# Mutating a minibinder against a DUF4397 domain

The target is a DUF4397 domain-containing protein from Chitinophagaceae.

Target sequence: MRALVLGDDLTAPAAGKAHIRFLHLSPDAPNVDIELARTGASSINLTNIPYVGPTPAANLNVFTPVDAGDYTVNVRAAGTSPVVLTAPLTFTAGKIYTIYARGLLANGVGTADGLGASVILHN

Starting binder: DEEEEEEVKELFIEKRKENKNFPPHGLIIFLPDGDDKGRVYILRFTFINENKVELKKEGTFSKKELYKLLKEFLEKLQ

This is the structural model for those sequences.
């Protein structure tokens, strides 16, 4: 079992903001495009995110500021149009989150051991 | 289970003293291998000071499995 150690940057978000990090921890899923959609605002897009292993990228410990609010997370195989996983996700102002993809695509989507998403609240 | 947690915390504290570049707080993510169902074991750690660490399970698996993985990881640190 390989281990990845990430230090956390818990710098307080600015007013009206949350901090997020996305980790791709699903070893048999392709690179993914992540859309964070919110009514009345442009989507936030994270493109071509690879599985973290075997050689993790250097910037996995970096968080990104986003506006607080209620989002729909849409996950796609990178460079494709079909949404393979969708879920509601709320980011509360002042909070710091890690969102991660996990499970095996071979076990289906949305099943207990299949491709899904989970969230860690850091504060 | 409390006995196992205290054992692994003591080992972690010892190993971090030997590895001063280890961050004071963060995540340890145990990546899946070919024998797992793609399950990811995630442990949040916070060193309160040089002699005290707090551990929190993240995700859906038992603390027992996480502590076993942490112990194995720590035993392999240089």
């Amino acid at each position: 079992m390989r281990a990845l150690v990430l230090g956390d940057d818990l710098t307080a978000p600015a007013a009206g903001k949350a901090h997020i990090r996305f980790l791709h921890l699903s070893p048999d899923a392709p690179n993914v495009d992540i859309e964070l959609a919110r009514t009345g605002a442009s989507s936030i897009n994270l493109t071509n995110i690879p599985y973290v292993g075997p050689t993790p990228a250097a910037n996995l410990n970096v968080f990104t500021p986003v506006d607080a609010g209620d989002y729909t997370v849409n996950v796609r195989a990178a460079g494709t149009s079909p949404v393979v996983l969708t879920a509601p996700l709320t980011f509360t102002a002042g909070k710091i989150y890690t969102i991660y993809a996990r499970g095996l695509l071979a076990n289906g989507v949305g099943t207990a051991d299949g491709l899904g998403a989970s969230v860690i609240l850091h504060n | 289970d409390e006995e196992e947690e205290e054992e692994v915390k003591e080992l972690f504290i010892e190993k971090r003293k030997e590895n001063k570049n280890f961050p004071p707080h963060g995540l340890i993510i145990f990546l899946p291998d070919g024998d797992d169902k793609g399950r990811v074991y995630i442990l949040r750690f916070t060193f309160i000071n040089e002699n005290k660490v707090e551990l929190k399970k993240e995700g859906t698996f038992s603390k027992k499995e996480l502590y076993k993985l942490l112990k194995e990881f720590l035993e392999k640190l240089q």

All structures and binding effects here are computed predictions, and experiments might show something different.

## Trial 1: Ile29→Leu/Leu31→Val/Asp36→Glu/Val40→Trp

Ile29, in the binder's first strand, lay against target Leu4 and Leu25. In the following loop, Leu31 touched target Arg2 and Val52, Asp36 grazed target Leu104, and Val40 met target Leu25. Computed binding went down sharply.

Leu29 turned toward target Leu6 and Leu23, Val31 met target Leu4 and Tyr51, and Trp40 reached target Tyr100 and Arg102. Binder Lys37 and Arg39 lost target Asp113, perhaps because the bulky tryptophan displaced their loop.

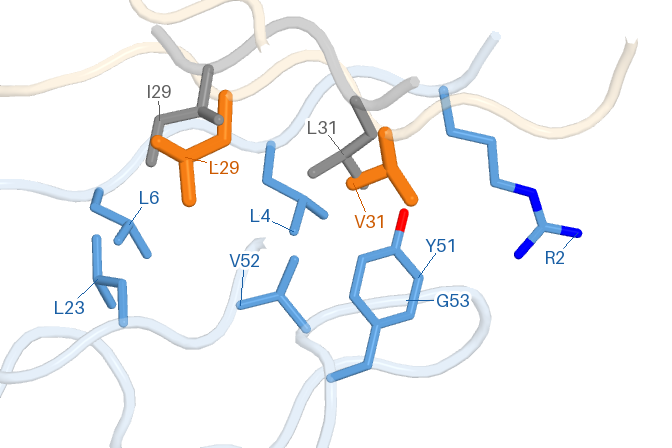
Ile29→Leu/Leu31→Val, with old side chains gray, new ones orange, and target residues, including Leu4, Leu6 and Val52, blue. The close-ups each come from a single predicted structure, whose polar contacts are dashed; the text counts only contacts that most of the models share.

## Trial 2: Leu11→Ile/His25→Glu/Pro32→Met

Leu11, in the binder's first helix, had no steady target contact. His25, in the first strand, paired backbones with target Asp8, and loop residue Pro32 rested on target Pro27. The mutations sent computed binding far down.

Met32 bonded to the backbone of target Arg2, and the binder shifted: its Gly26 now paired with target Asp8, leaving Glu25 near the like-charged target Asp9. This slip in strand pairing probably mattered.

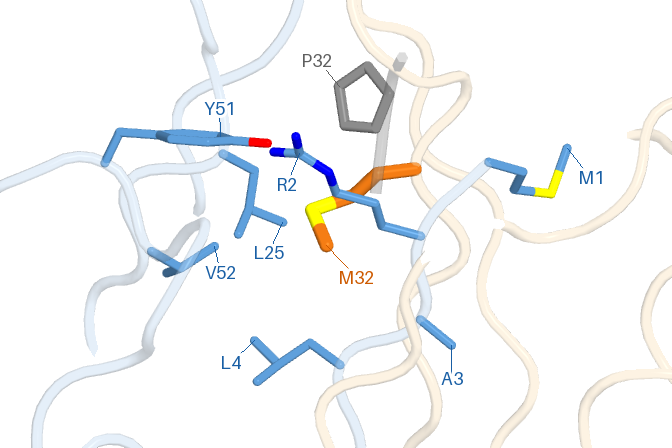
Pro32→Met beside target Arg2, Leu25 and Val52.

## Trial 3: Gly26→Leu/Lys37→Arg/Arg39→Tyr/Phe45→Ile

Binder Gly26 skimmed the target's Leu6–Asp8 stretch, Lys37 touched target Asp113, and Arg39 formed a salt bridge with that aspartate. Phe45, in the second strand, met target Val5. Computed binding went down.

Arg37 moved to target Pro27 and Leu104, Tyr39 replaced the salt bridge with a hydrogen bond, and Ile45 made no steady contact. Binder Phe22 and Pro23 also left target Val5, so exposing this hydrophobic residue may have contributed.

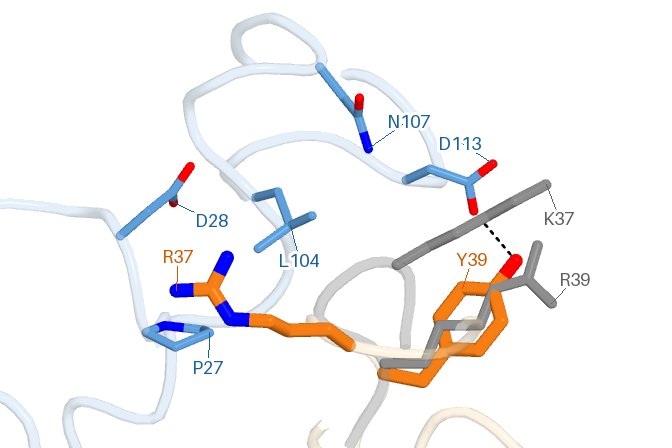
Lys37→Arg/Arg39→Tyr with target Pro27, Leu104 and Asp113.

## Trial 4: Ile28→Tyr/Leu31→Met/Arg39→Tyr/Glu58→Trp

On the target, strand residue Ile28 touched Val5, while the binder's loop residues Leu31, Arg39 and Glu58 reached Val52, Asp113 and Ile120, respectively. Computed binding went down steeply.

The replacements kept those partners, though Tyr39 offered only a hydrogen bond. Binder Phe22 and Pro23 lost target Val5, possibly crowded away by the larger Tyr28.

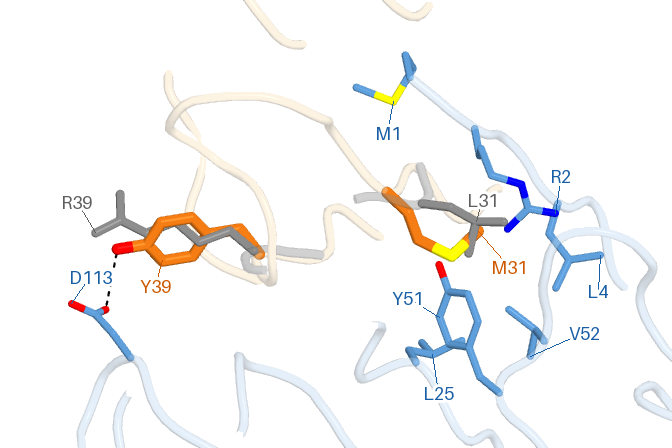
Leu31→Met/Arg39→Tyr with target Arg2, Val52 and Asp113.

## Trial 5: Phe22→Val/Gly26→Ile/Phe30→Asp/Arg39→His

Binder Phe22, in a loop, touched target Val5, and Gly26 skimmed the target strand. Phe30, in the first strand, covered target Met1 and Ala3, while Arg39 paired with target Asp113. This combination drove computed binding far down.

Val22 made no steady contact, Asp30 retained only target Met1, and His39 hydrogen-bonded to target Asp113. Placing a carboxylate on a nonpolar patch was a likely cost, since a charge gives up favorable contact with water there.

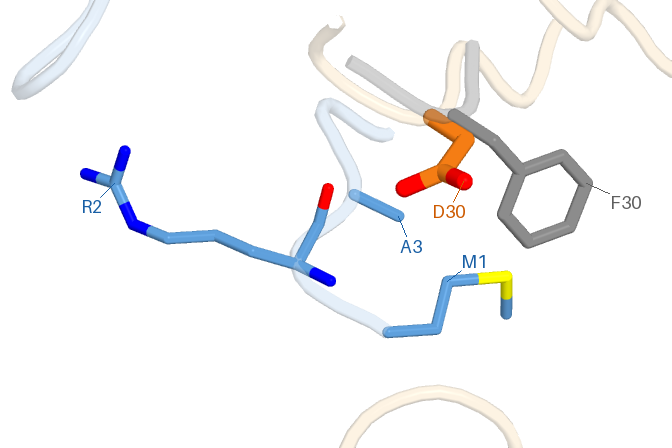
Phe30→Asp beside target Met1, Arg2 and Ala3.

## Trial 6: Asn19→Ser/His25→Glu/Leu31→Tyr

The binder's loop residue Asn19 had no lasting contact, His25 met target Asp8 and Leu10, and Leu31 touched target Arg2 and Val52. Computed binding went down.

Glu25 kept the backbone pairing, and Tyr31 spread onto target Leu4, Leu25 and Tyr51. However, binder Phe22 and Pro23 left target Val5, and Arg44 lost its hydrogen bond to target His122. Accommodating the ring may have disturbed these distant contacts.

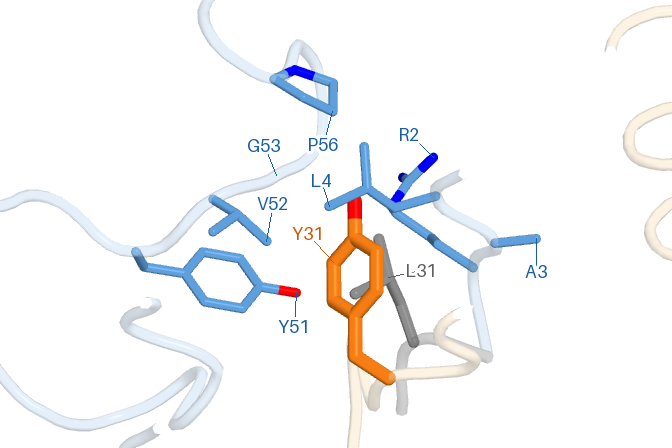
Leu31→Tyr among target Arg2, Leu4, Tyr51 and Val52.

## Trial 7: Phe22→Gln/Leu27→Tyr/Asp36→Pro/Arg39→Gln

Leu27, in the first strand, nestled against target Ile120 and His122. Binder Phe22 touched target Val5, Asp36 grazed target Leu104, and Arg39 bridged to target Asp113. Computed binding went down by a wide margin.

Neither glutamine held a contact. Tyr27 additionally reached target Asp8, but the binder shifted and its Ile29 side chain left target Leu4. Tyrosine may have been too large for this site.

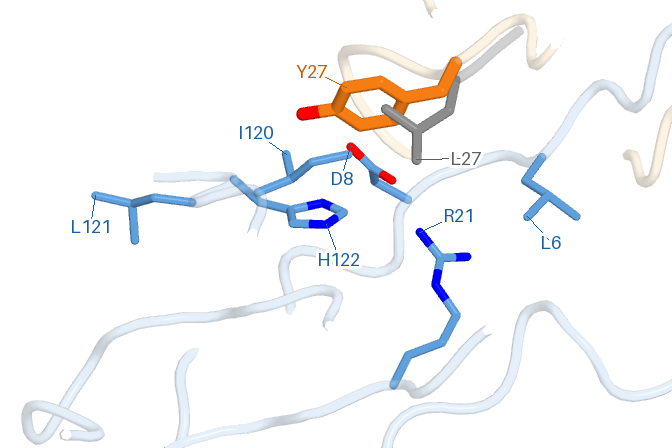
Leu27→Tyr near target Asp8, Ile120 and His122.

## Trial 8: Ile29→Pro/Leu31→Glu/Gly38→Glu/Phe73→Trp

Binder Ile29, Leu31 and Gly38 made backbone hydrogen bonds with target Leu4, Arg2 and Gly103, respectively. Phe73, in the second helix, covered target Ala3 and Val5. Computed binding went sharply down.

Those hydrogen bonds disappeared as the binder moved, and Trp73 kept only target Val5. Proline lacks the amide hydrogen used in strand pairing, making Pro29 a plausible cause.

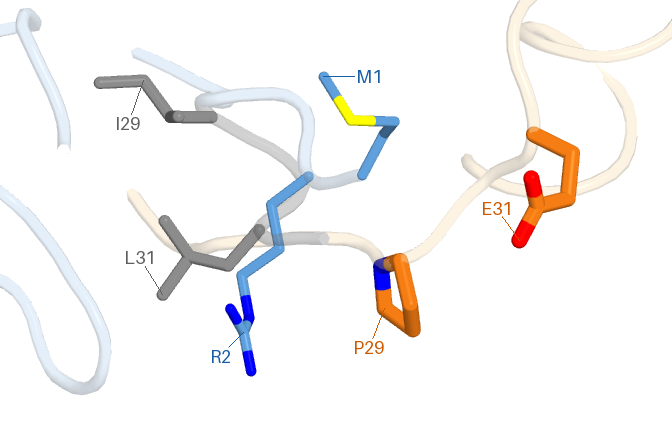
Ile29→Pro/Leu31→Glu near target Met1 and Arg2, with the old binder laid onto the new pose.

## Trial 9: Phe22→Ile/His25→Glu/Ile28→Val/Asp33→Glu

Binder Phe22 and Ile28 both touched target Val5, His25 paired with target Asp8, and loop residue Asp33 merely brushed target Met1. Computed binding went up, and this design replaced the starting binder as the current lead.

Glu33 formed a salt bridge with target Arg2 and lay against target Tyr51, hydrogen-bonding to it. Glu25 kept the backbone pairing, while Ile22 and Val28 largely gave up target Val5. The longer reach of Glu33 probably helped, although its effect was not isolated.

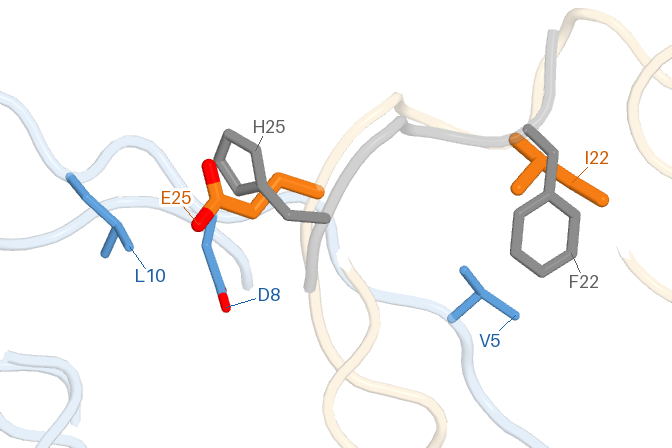
His25→Glu/Phe22→Ile with target Val5, Asp8 and Leu10.

## Trial 10: Pro32→Met/Asp36→Pro/Glu65→Ile

In the current lead, Pro32 rested on target Pro27, Asp36 had a backbone hydrogen bond to target Asn107, and Glu65, in the second helix, had no steady partner. Computed binding went far down.

As in trial 2, Met32 paired with target Arg2 and the strand slipped, bringing Glu25 near target Asp9. The two trials shared only Pro32→Met, suggesting that proline helps set the strand's alignment.

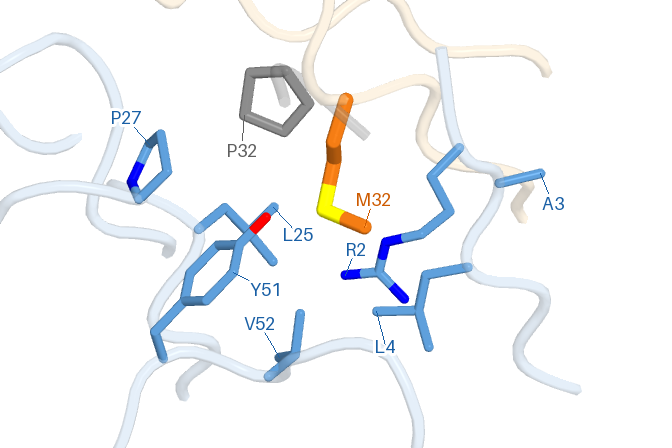
Pro32→Met among target Arg2, Leu4, Pro27 and Val52.

## Trial 11: Glu4→Ile/Asp36→Pro/Leu43→Ala

Neither Glu4, in the binder's first helix, nor Leu43, in its second strand, steadily touched the target. Asp36 had its backbone bond to target Asn107. Computed binding went up, making this the current lead.

Pro36 kept that bond, Ile4 and Ala43 gained no contacts, and binder Gly38 lost its bond to target Gly103. The contacts do not explain the gain, though proline may have stiffened the loop.

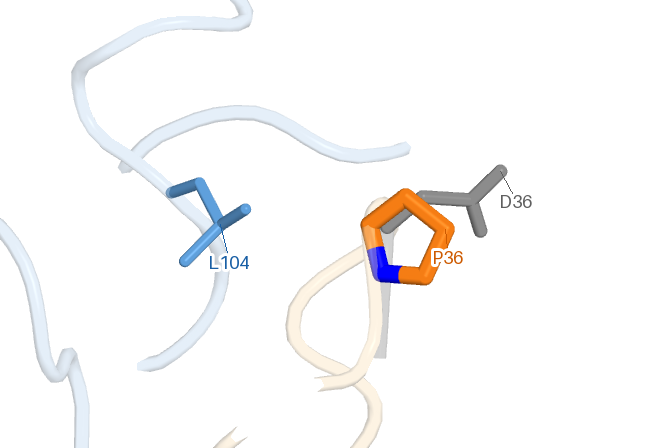
Asp36→Pro beside target Leu104.

## Trial 12: Gly26→Asp/Ile29→Leu/Leu31→Ala/Glu33→Lys

Binder Gly26 lay near target Asp8, Ile29 touched target Leu6 and Leu25, and both Leu31 and Glu33 engaged target Arg2. Against the current lead, computed binding went down steeply.

All the new residues made only glancing contact, and backbone bonds to target Leu4 and Arg2 vanished. Alanine probably filled too little space, while lysine put a positive charge where an acid had paired with the target's arginine.

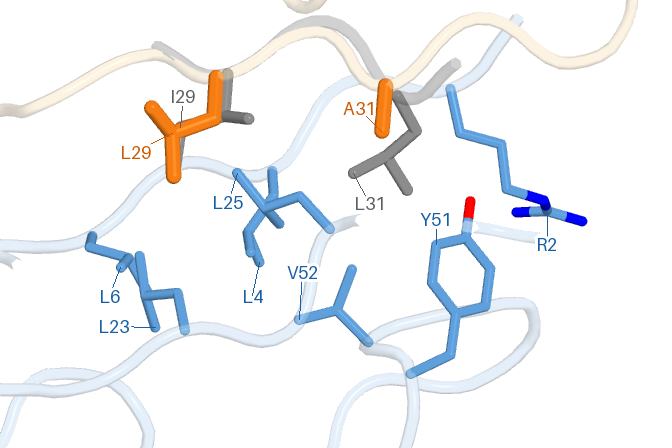
Ile29→Leu/Leu31→Ala with target Arg2, Leu4 and Leu25.

## Trial 13: Val28→Ile/Phe30→His/Pro32→Glu

Binder Val28 grazed the target strand, Phe30 covered target Met1 and Ala3, and Pro32 lay against target Pro27 and Tyr51. These mutations took computed binding far down.

Ile28 changed little, but His30 lost target Ala3 and Glu32 lost the proline's partners. More polar side chains appeared to suit these surfaces poorly.

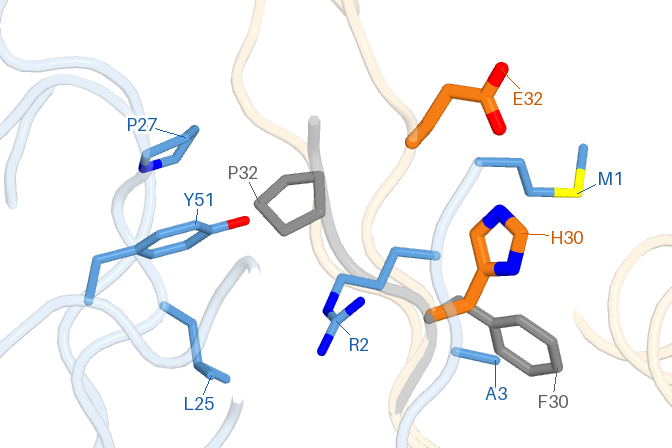
Phe30→His/Pro32→Glu with target Met1, Ala3, Pro27 and Tyr51.

## Trial 14: Glu25→Asn/Val28→Ile/Leu31→Pro/Glu33→Asp

Binder Glu25 and Leu31 paired backbones with target Asp8 and Arg2, Val28 grazed target Val5, and Glu33 held target Arg2 and Tyr51. Computed binding stayed about level, and the current lead was retained.

Asn25 preserved its pairing, and Asp33 kept the salt bridge. Pro31 lost the backbone bond but touched target Arg2, Leu4 and Val52, suggesting that a compact nonpolar residue could manage without it.

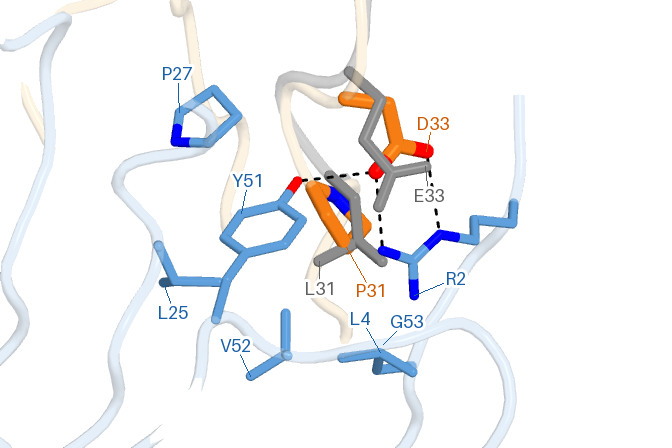
Leu31→Pro/Glu33→Asp beside target Arg2, Tyr51 and Val52.

## Trial 15: Glu33→Ile/Lys37→Glu/Ile42→Met/Arg44→Glu

Binder Glu33 bridged to target Arg2, and Lys37 touched target Asp113. In the second strand, Ile42 met target Tyr100 and Ile120, while Arg44 bonded to the backbone of target Leu121 and His122. Computed binding went down heavily.

Ile33 could not form the salt bridge, and Met42 lost target Ile120. Glu37 and Glu44 sat near target Asp113 and Asp8, respectively, so repulsion probably compounded the losses.

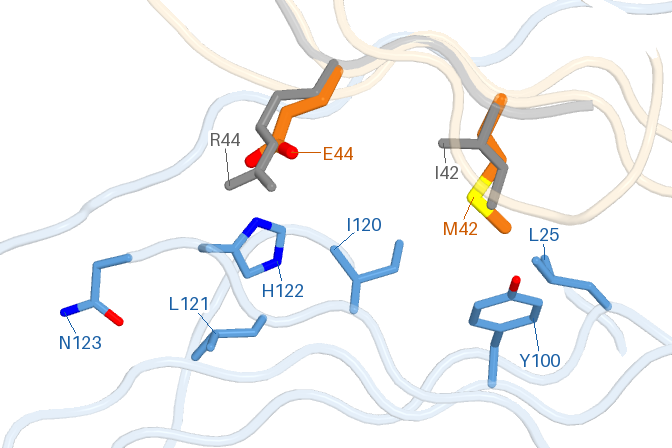
Arg44→Glu/Ile42→Met with target Tyr100, Ile120 and His122.

## Trial 16: Gly26→Trp/Lys37→Tyr/Glu58→Tyr

Binder Gly26 skimmed target Gly7, Lys37 touched target Asp113, and Glu58 met target Ile120. With aromatic residues at these sites, computed binding went far down.

The tyrosines kept the same partners and Trp26 reached target Val5, but binder Leu27 left target His122 and Arg44 lost its bond to target Leu121. The added bulk may have pried neighboring contacts apart.

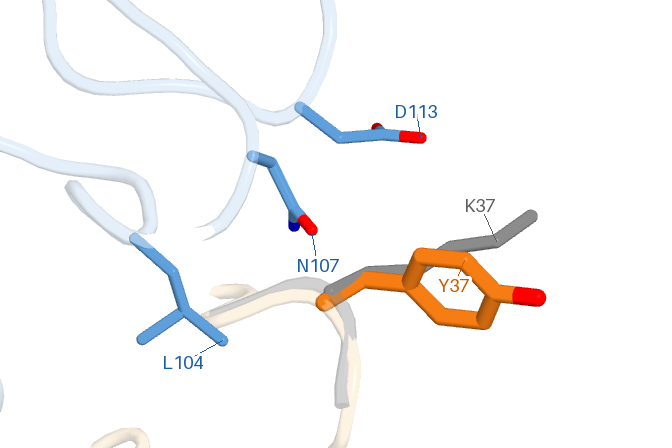
Lys37→Tyr near target Leu104, Asn107 and Asp113.

## Trial 17: Ile29→Ser/Lys37→Arg/Phe45→Lys

Binder Ile29 lay against target Leu6 and Leu25, Lys37 against target Asp113, and Phe45 against target Val5. Computed binding went down sharply.

The binder could not be placed reliably, so its new contacts are unknown. Making hydrophobic interface residues polar is a plausible explanation.

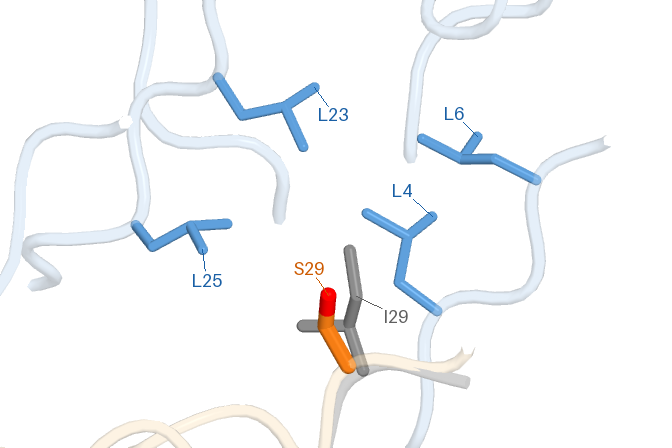
Ile29→Ser with target Leu4, Leu6, Leu23 and Leu25.

## Trial 18: Glu25→His/Leu31→Glu/Glu33→Asp/Val40→Ile

Binder Glu25 paired with target Asp8, Leu31 touched target Arg2 and Val52, Glu33 held target Arg2 and Tyr51, and Val40 met target Leu25. Computed binding went down.

His25 kept the pairing and Ile40 added target Tyr100. Glu31 took over the polar bonds to target Arg2 and Tyr51, leaving Asp33 nearly idle and losing target Val52. The design apparently sacrificed a hydrophobic contact just to relocate a salt bridge.

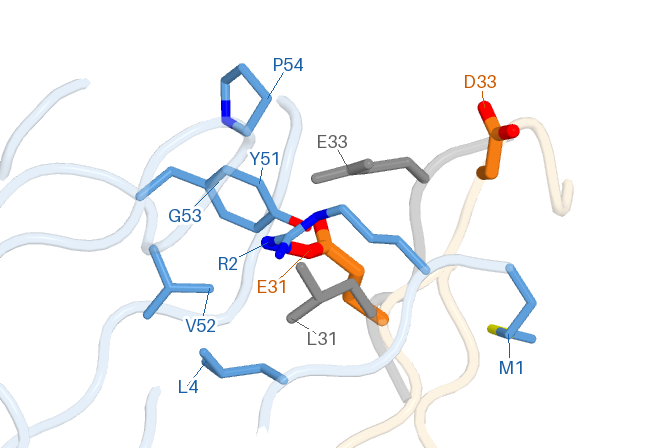
Leu31→Glu/Glu33→Asp beside target Arg2, Tyr51 and Val52.

## Trial 19: Leu27→Asp/Lys37→Ile/Glu58→Leu

Binder Leu27 paired backbones with target Leu6 and touched target His122, while Lys37 and Glu58 met target Asp113 and Ile120. The changes brought computed binding far down.

Ile37 and Leu58 kept those partners. Asp27 gained a salt bridge with target Arg21 but left target His122 and sat near target Asp8, and binder Glu33 lost its own salt bridge. Repulsion and lost contacts probably outweighed the new charge pair.

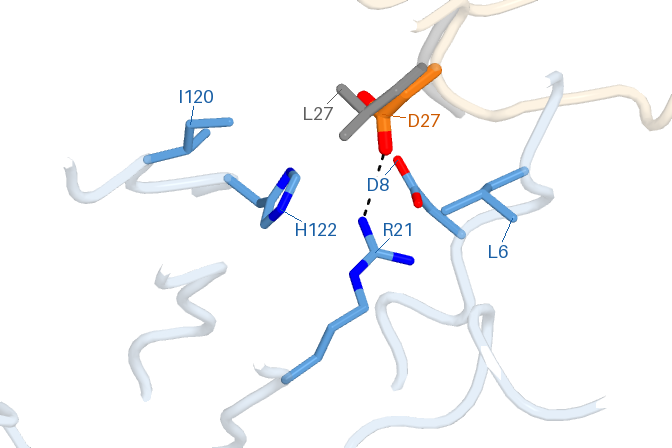
Leu27→Asp among target Asp8, Arg21 and His122.

## What this target wants from a binder

The design from trial 11 had the best predicted binding, carrying Glu4→Ile/Phe22→Ile/His25→Glu/Ile28→Val/Asp33→Glu/Asp36→Pro/Leu43→Ala.

Final sequence: DEEIEEEVKELFIEKRKENKNIPPEGLVIFLPEGDPKGRVYIARFTFINENKVELKKEGTFSKKELYKLLKEFLEKLQ

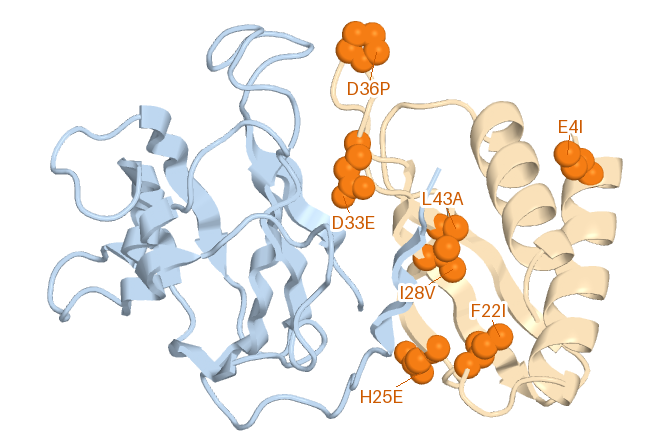
The final complex, with the target pale blue, the binder pale orange, and side chains that differ from the start as orange spheres.

The predictions favor a binder whose positions 25, 27, 29 and 31 pair backbones with target Asp8, Leu6, Leu4 and Arg2, respectively. Because mutations always came in groups, the preferences at single positions are inferences.

Along this stretch, the favored side chains are mostly nonpolar and closely fitted: Leu27 against target His122, Ile29 against target Leu6 and Leu25, Phe30 over target Met1 and Ala3, and leucine or proline at 31 against target Val52. Binder Gly26 seems to avoid crowding, and Pro32 appears to keep the strand aligned. Further hydrophobic cover comes from Val40 on target Leu25, Ile42 on target Tyr100 and Ile120, and Phe45 and Phe73 on target Val5.

Around that center, the predictions favor an acid at binder position 33 that reaches target Arg2 and Tyr51, Lys37 near target Asp113, and Arg44 bonding to the backbone of target Leu121 and His122.

They disfavor proline at binder position 29, methionine at 32, polar replacements for the hydrophobic contacts, and acids at 27, 37 or 44, where target aspartates lie close. Designs with new aromatic rings at 26, 27, 28, 31 or 40 also had weaker predicted binding, even when the ring touched more of the target.